Interviewer: The target is an RNA recognition motif domain-containing protein from Ditylenchus destructor.

Target sequence: MASIVVDNLSGTVTEDDLREEFSTYGKVTNIRLNNGSATIDFDTFKASQVAIGCMNNQELKGRLVHCHLQSTCNPSHAIH

Starting minibinder sequence: SKKMSYKKLVKATRKAIDMVGGPKAEEFARRLSAIVAAAGGEDEEDDADVPEEILDQLRKLLHEIIDAM

Every structure and change in binding here is predicted, not measured.

Is the variant with Lys8→Ser, Lys11→Pro and Ile66→Ser a better binder than the starting design?

Designer: No, it's predicted to be poorer, with no reliable pose. In the starting binder, Lys8 forms a salt bridge with the target's Glu21, and Ile66 rests against the target's Tyr25, Lys46 and Val50. Serine lacks both the charge and the greasy bulk, and proline may disrupt helix 1. The start remains the current lead.

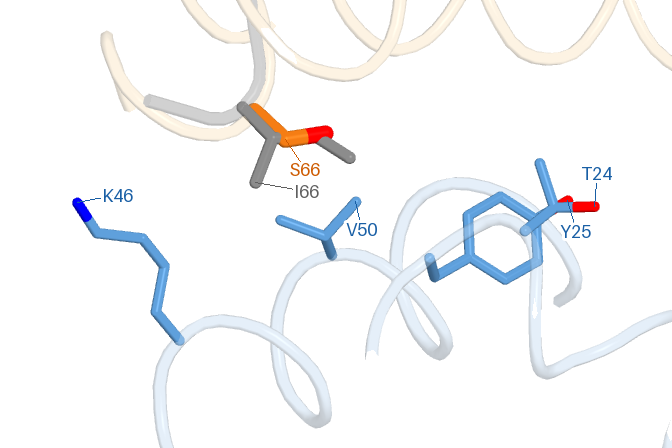
Ile66→Ser overlaid on the earlier pose near target Tyr25, Lys46 and Val50, with the old side chain gray, the new one orange and target residues blue. Each close-up shows one of several predicted models, with close polar atoms joined by dashes; some don't hold up in repeat predictions, and the text doesn't count them.

Interviewer: Ser5→Ala with Leu62→Phe: gain, loss or wash?

Designer: A predicted wash, so neither is kept. Binder position 5 makes no lasting contact either way. In helix 3, Leu62 only grazes the target's Thr24 and Tyr25, whereas phenylalanine reaches its Val50. The binder's Lys15 also meets target Gly53, but these additions bring no clear benefit.

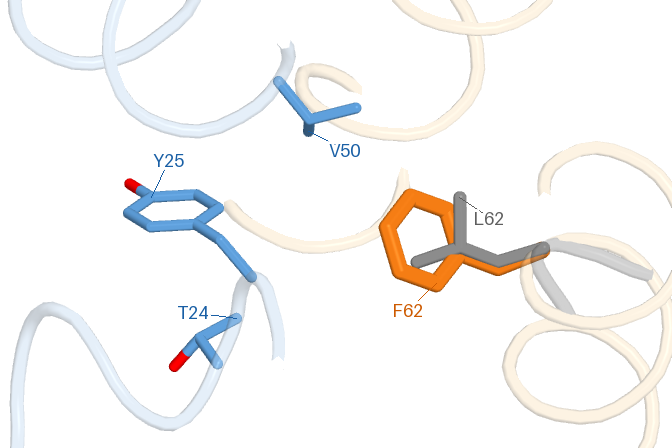
Leu62→Phe near target Thr24, Tyr25 and Val50, with the old binder overlaid on the new pose.

Interviewer: Do Met19→Lys and Leu62→Ala make the binder less effective?

Designer: Yes, less effective in the prediction, and no convincing complex forms. Both original side chains sit lightly on the target, Met19 by its Gln49, Val50 and Gly53. A charge beside that largely nonpolar patch could be costly, as could shrinking Leu62.

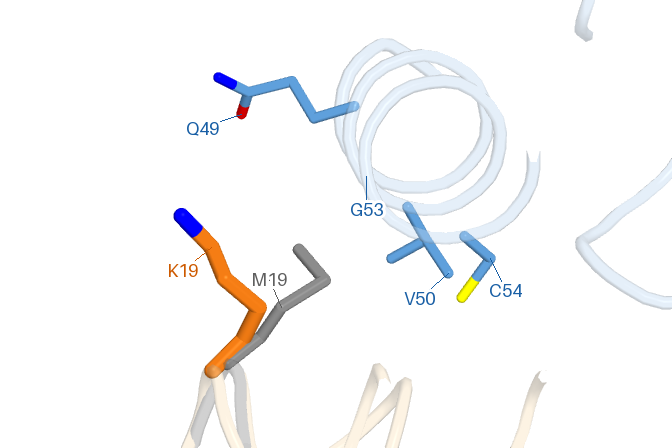
Met19→Lys overlaid on the earlier pose near target Gln49, Val50 and Gly53.

Interviewer: Does combining Lys8→Gln, Ala12→Gln and Ala16→Ser give a better binder?

Designer: No, a poorer one is predicted, its placement uncertain. Glutamine cannot keep the salt bridge to target Glu21. The two alanines in helix 1 face the target's Tyr25 and Cys54, where polar replacements may be a poor match.

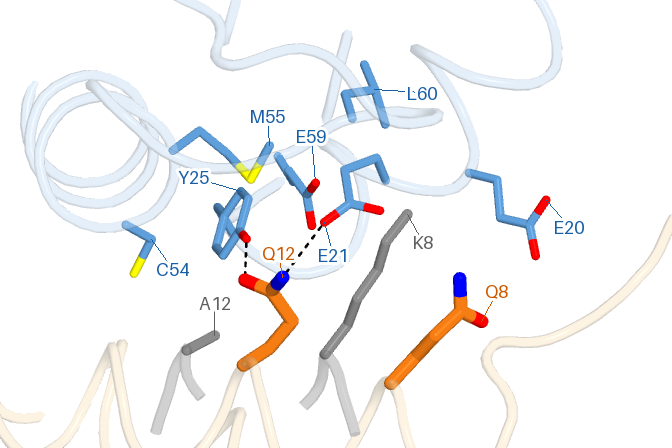
Ala12→Gln and Lys8→Gln with target Glu21, Tyr25 and Cys54.

Interviewer: Gain, loss or wash for Leu9→Gln, Lys15→Asp and Ile66→Arg?

Designer: A computed loss, without a dependable pose. Leu9 only brushes target Thr24, but Lys15 lies against target Cys54, and aspartate is much shorter and oppositely charged. Arginine at 66 would bring a positive charge toward the target's Lys46. Any of these could contribute.

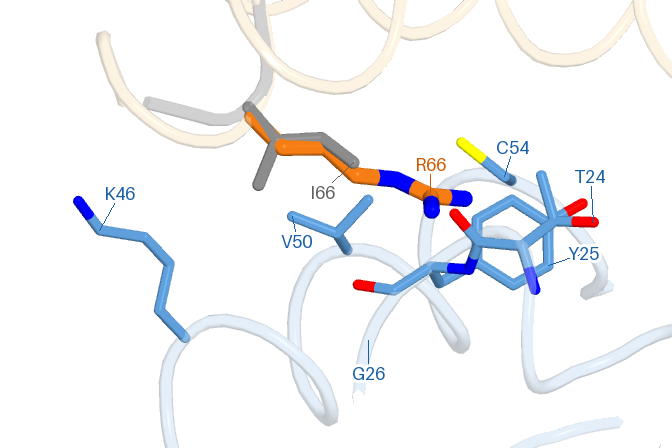
Ile66→Arg overlaid on the earlier pose near target Tyr25, Lys46 and Val50.

Interviewer: Is binding weakened by Ala12→Tyr, Ala16→Asn and Leu62→Gln?

Designer: Yes, it's expected to be weaker, and the binder finds no clear seat. Ala12 already touches target Tyr25, so a large ring may not fit. The other edits put polar amides where nonpolar side chains skim the target.

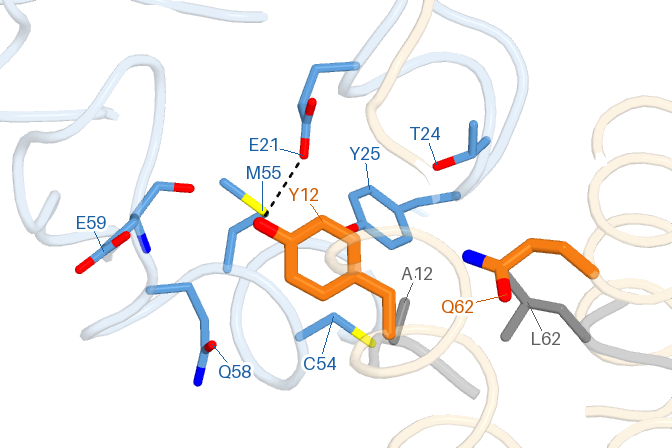
Ala12→Tyr and Leu62→Gln with target Thr24, Tyr25 and Cys54.

Interviewer: Would Met19→Arg, Ala48→Glu and Ile66→Leu improve on the current lead?

Designer: No, the prediction is poorer, with the docking unresolved. The binder's Ala48 is in a loop with no regular target contact. Arginine again puts charge near target Val50, while leucine keeps Ile66's greasiness but moves its branch point. I can't separate their effects.

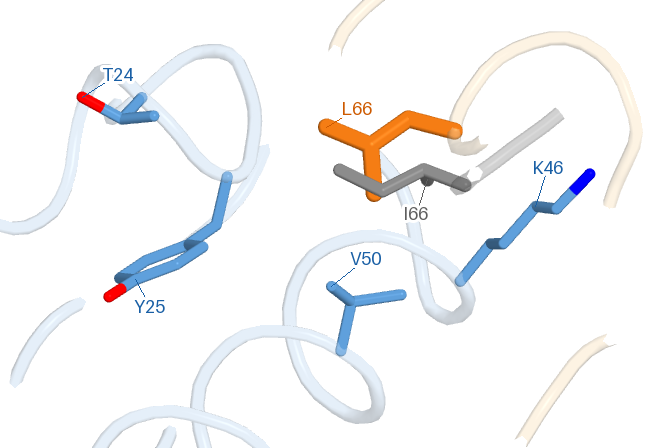
Ile66→Leu with target Tyr25, Lys46 and Val50.

Interviewer: What about Lys11→Leu, Ala12→Val and Ile66→Asp: gain, loss or wash?

Designer: A predicted loss, again with no trustworthy pose. Lys11 hardly reaches target Gln58, and valine modestly enlarges the side chain facing target Tyr25. Aspartate replaces Ile66's hydrophobic contacts with a charge that is costly to bury. That makes it a suspect, though unproven.

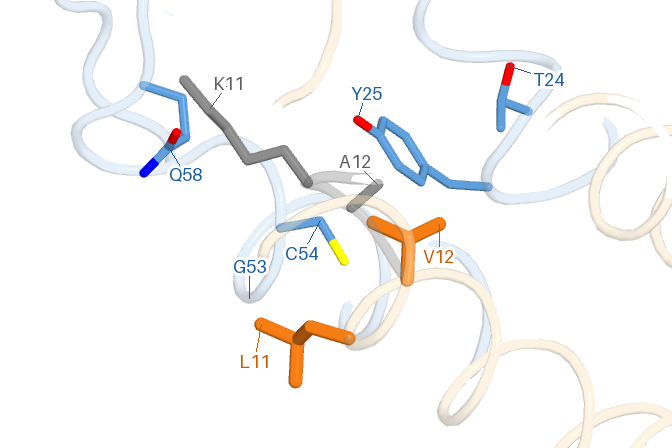
Ala12→Val and Lys11→Leu with target Tyr25, Cys54 and Gln58.

Interviewer: Do Ala12→Val and Glu44→Val make the binder less effective?

Designer: No, it's predicted to be far more effective, and this becomes the current lead. Alanine reached only the target's Tyr25, while valine also meets its Cys54 and Gln58. Elsewhere, the binder's Lys8 picks up target Met55, Lys15 hydrogen-bonds to the backbone of target Asn56, and Ile66 gains target Thr24.

Better filling at position 12 is a plausible cause, and valine evidently wasn't enough by itself to explain the previous loss. The binder's loop position 44 has no stable contact before or after, but it could contribute indirectly.

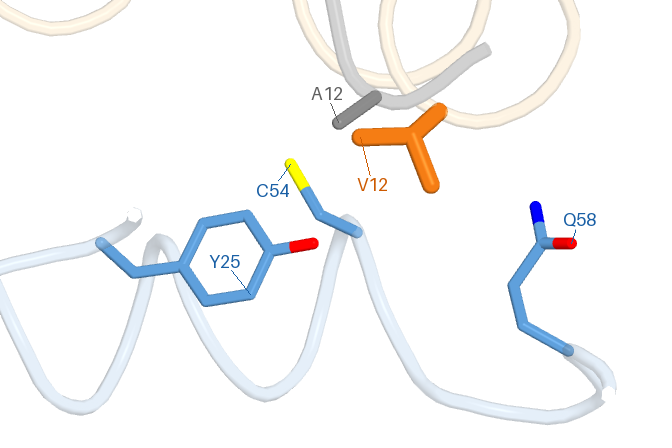
Ala12→Val with target Tyr25, Cys54 and Gln58.

Interviewer: Is a variant with Lys8→Arg, Ile66→Thr and Met69→Asn better than the current lead?

Designer: Yes, it's modelled as the better binder, and all three carry forward. The pose shifts. Arg8 keeps the salt bridge to target Glu21, and trades lysine's contacts with target Met55 and Glu59 for hydrogen bonds to Tyr25 and the Cys54 backbone. Its broad guanidinium group suits that multiple role.

Thr66 is branched like isoleucine but carries a hydroxyl. It hydrogen-bonds to the target's Tyr25 backbone, bonds through its own backbone to target Thr44, and nestles against target Lys46, Ala47 and Val50. Asn69 gives up methionine's contacts with that Lys46 and Val50.

Along helix 1, Lys15 moves from target Cys54 and Asn56 to Gly53, Ala16 meets target Val50, and Val12 leaves target Gln58. The credit belongs to the combination.

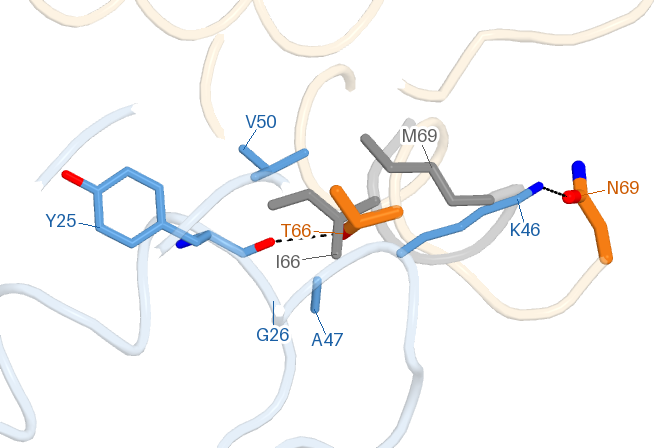
Ile66→Thr and Met69→Asn near target Tyr25, Lys46, Ala47 and Val50, with the old binder overlaid on the new pose.

Interviewer: Leu9→Ile, Leu62→His and His63→Asn: gain, loss or wash?

Designer: A large predicted loss, with no credible pose. In the current lead, His63 hydrogen-bonds to the target backbone at Ser23 and Thr24 and lies on its Gly26. Asparagine may be too short to do the same. Leu62 leans on target Thr24, where histidine is more polar, and Leu9's contact is marginal.

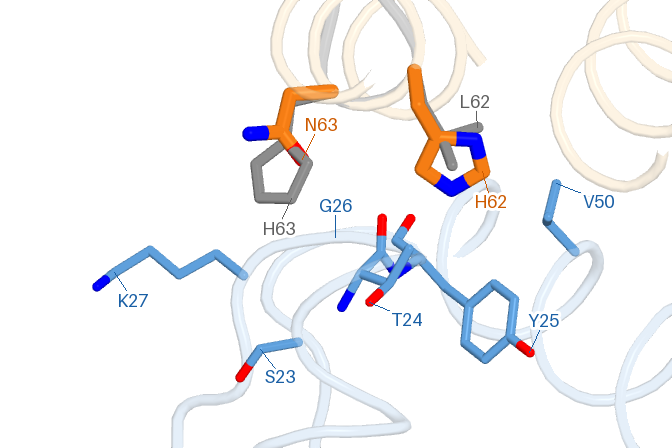
His63→Asn and Leu62→His overlaid on the earlier pose near target Ser23, Thr24 and Gly26.

Interviewer: Do Lys3→Gly and Arg8→Lys make it less effective?

Designer: Yes, far less effective by prediction. Lys8 retains the salt bridge with target Glu21 but lacks arginine's hydrogen bonds to the target's Tyr25 and Cys54 backbone. That suggests charge alone isn't enough in this pose. Glycine also removes a faint contact with target Glu20 and could loosen the binder's N-terminus.

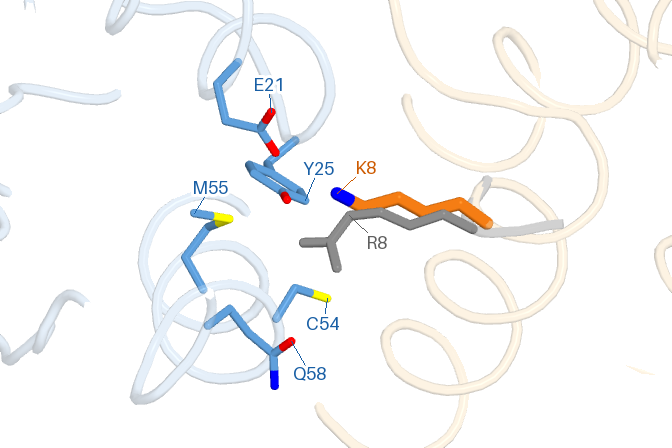
Arg8→Lys with target Glu21, Tyr25 and Cys54.

Interviewer: Are Lys2→Phe, Val12→Leu and Ala16→Leu an improvement?

Designer: No, the computed binding is far poorer, and no pose is convincing. Lys2 barely reaches target Glu20. Val12 sits against the target's Tyr25 and Cys54, and Ala16 against its Val50, so leucines might push helix 1 away despite being hydrophobic.

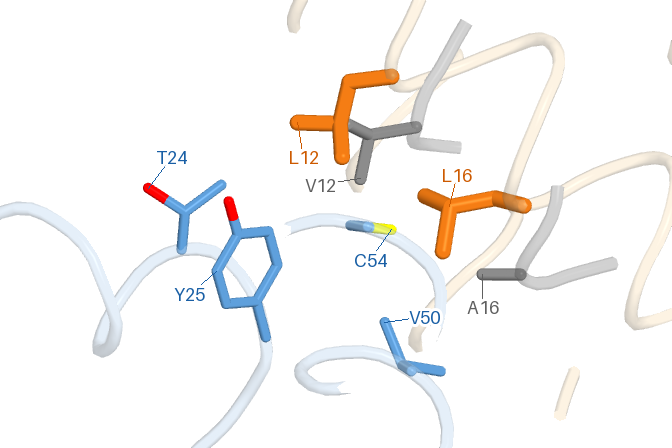
Val12→Leu and Ala16→Leu with target Tyr25, Val50 and Cys54.

Interviewer: Gain, loss or wash with Arg8→Met, Thr66→Phe and Ala68→His?

Designer: A heavy loss is predicted, with no settled placement. Methionine cannot supply Arg8's salt bridge or hydrogen bonds. Phenylalanine removes Thr66's hydroxyl and may crowd the target's Lys46, Ala47 and Val50. Ala68 makes only glancing contact with target Thr44.

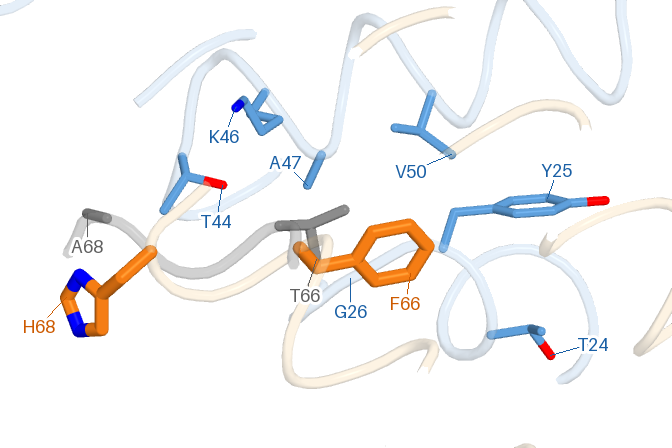
Thr66→Phe and Ala68→His with target Thr44, Lys46, Ala47 and Val50.

Interviewer: Does pairing Arg8→Lys with Leu62→Arg weaken binding?

Designer: Yes, greatly, according to the prediction. Lysine at 8 still left a defined pose when paired with Gly3, but here there is none to trust. A charge replacing Leu62 against target Thr24 may add to the harm.

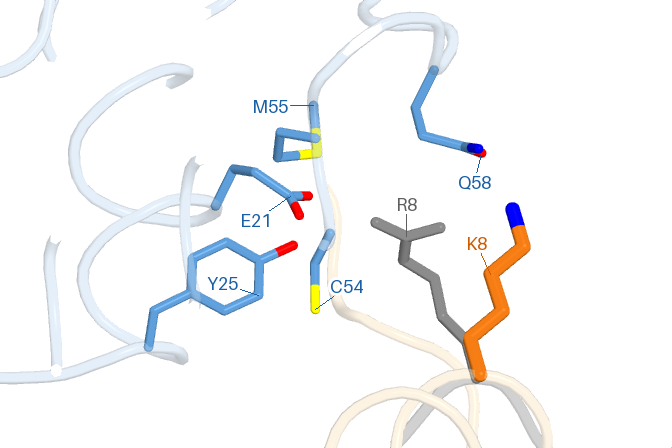
Arg8→Lys overlaid on the earlier pose near target Glu21, Tyr25 and Cys54.

Interviewer: Is Arg8→Lys with Leu62→Ser and Ile65→Val better than the current lead?

Designer: No, it's expected to be far poorer, and the pose is unreliable. Serine offers target Thr24 little nonpolar surface, while valine trims a residue that only skims target Lys46. Each return to Lys8 accompanies a large predicted loss, which points to arginine's importance without isolating it.

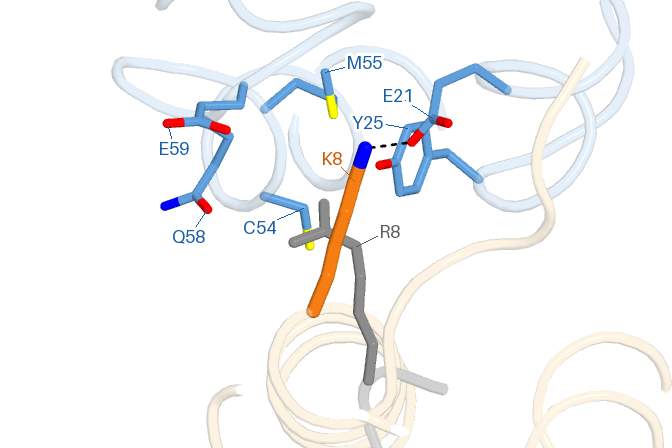
Arg8→Lys with target Glu21, Tyr25 and Cys54.

Interviewer: Lys15→Tyr, Asp67→Val and Ala68→Lys: gain, loss or wash?

Designer: A large modelled loss. Tyr15 still touches target Gly53 but loses lysine's hydrogen bond to its backbone. Val67 finds target Gly26, where aspartate grazed target Thr44 and Lys46, and Lys68 holds no contact. Meanwhile, Arg8 gains target Gln58 but loses its Glu21 salt bridge, and the binder's Met19 leaves target Val50 and Gly53. These knock-on losses may outweigh the additions.

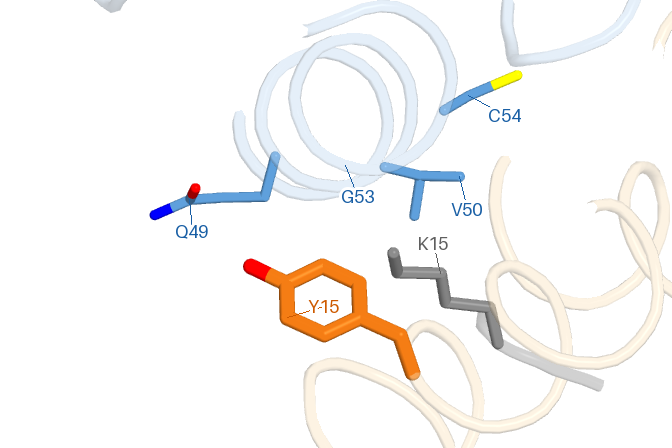
Lys15→Tyr with target Gln49, Val50, Gly53 and Cys54.

Interviewer: Do Val10→Ile, Val12→Ile and Leu62→Ile make the binder less effective?

Designer: No, it's predicted to be more effective, and all three are kept. Position 10 stays clear of the target. Ile12 retains target Tyr25 and Cys54, adding a carbon while keeping valine's branching. Ile62 extends from target Thr24 to Tyr25, and Lys15 regains target Cys54.

Some contacts go: the binder's Met4 leaves target Tyr25, and Lys15 and His63 lose their hydrogen bonds to the target's Gly53 and Thr24 backbones, respectively. Snugger packing around Tyr25 may compensate, though the contacts don't settle it.

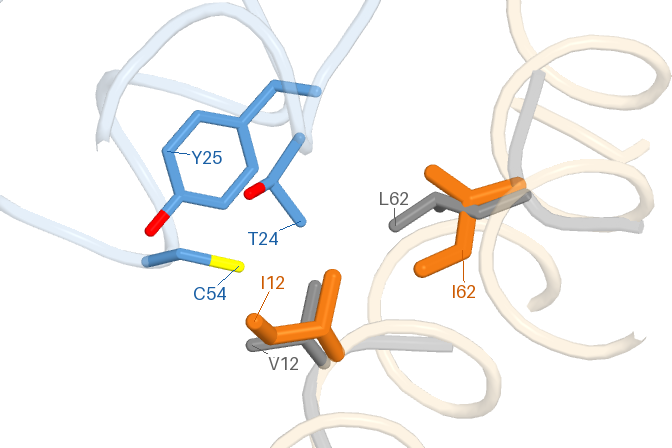
Val12→Ile and Leu62→Ile with target Thr24, Tyr25 and Cys54.

Interviewer: Which design is best overall?

Designer: That one, with a confidently modelled interface and far better predicted binding than the start. It carries Lys8→Arg, Val10→Ile, Ala12→Ile, Glu44→Val, Leu62→Ile, Ile66→Thr and Met69→Asn.

Final sequence: SKKMSYKRLIKITRKAIDMVGGPKAEEFARRLSAIVAAAGGEDVEDDADVPEEILDQLRKLIHEITDAN

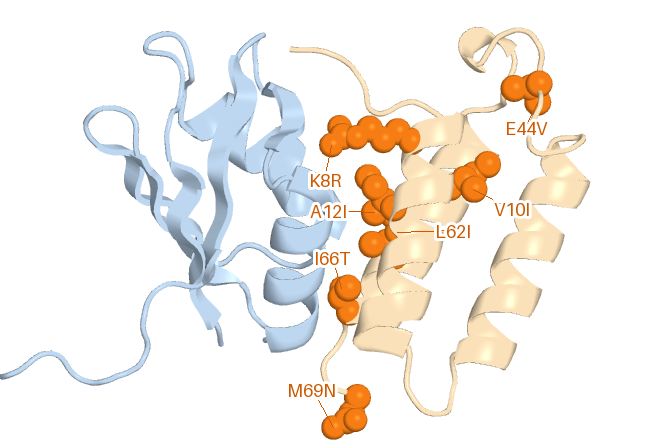
The final complex, with the target pale blue, the binder pale orange and side chains that differ from the start as orange spheres.

Interviewer: What does this target want from a binder?

Designer: The predictions favor two helices meeting around the target's Tyr25 and Val50. On binder helix 1, they favor arginine at 8 to engage target Glu21 and Tyr25, and isoleucine or valine at 12 against target Tyr25 and Cys54. Lys15, a small Ala16, and nonpolar Met19 and Val20 cover the target's surface from Lys46 to Cys54.

On helix 3, they favor a hydrophobic residue at 62, with isoleucine in the best design, and histidine at 63 to reach the target's Ser23 backbone. Threonine at 66 combines compact packing with a hydrogen bond to the target's Tyr25 backbone.

They argue against replacing Arg8, enlarging Ala16, putting leucine, glutamine or tyrosine at 12, making 62 small or polar, adding charge at 19, or putting a charge or ring at 66. These edits all came with others, so the preferences are inferred from combinations.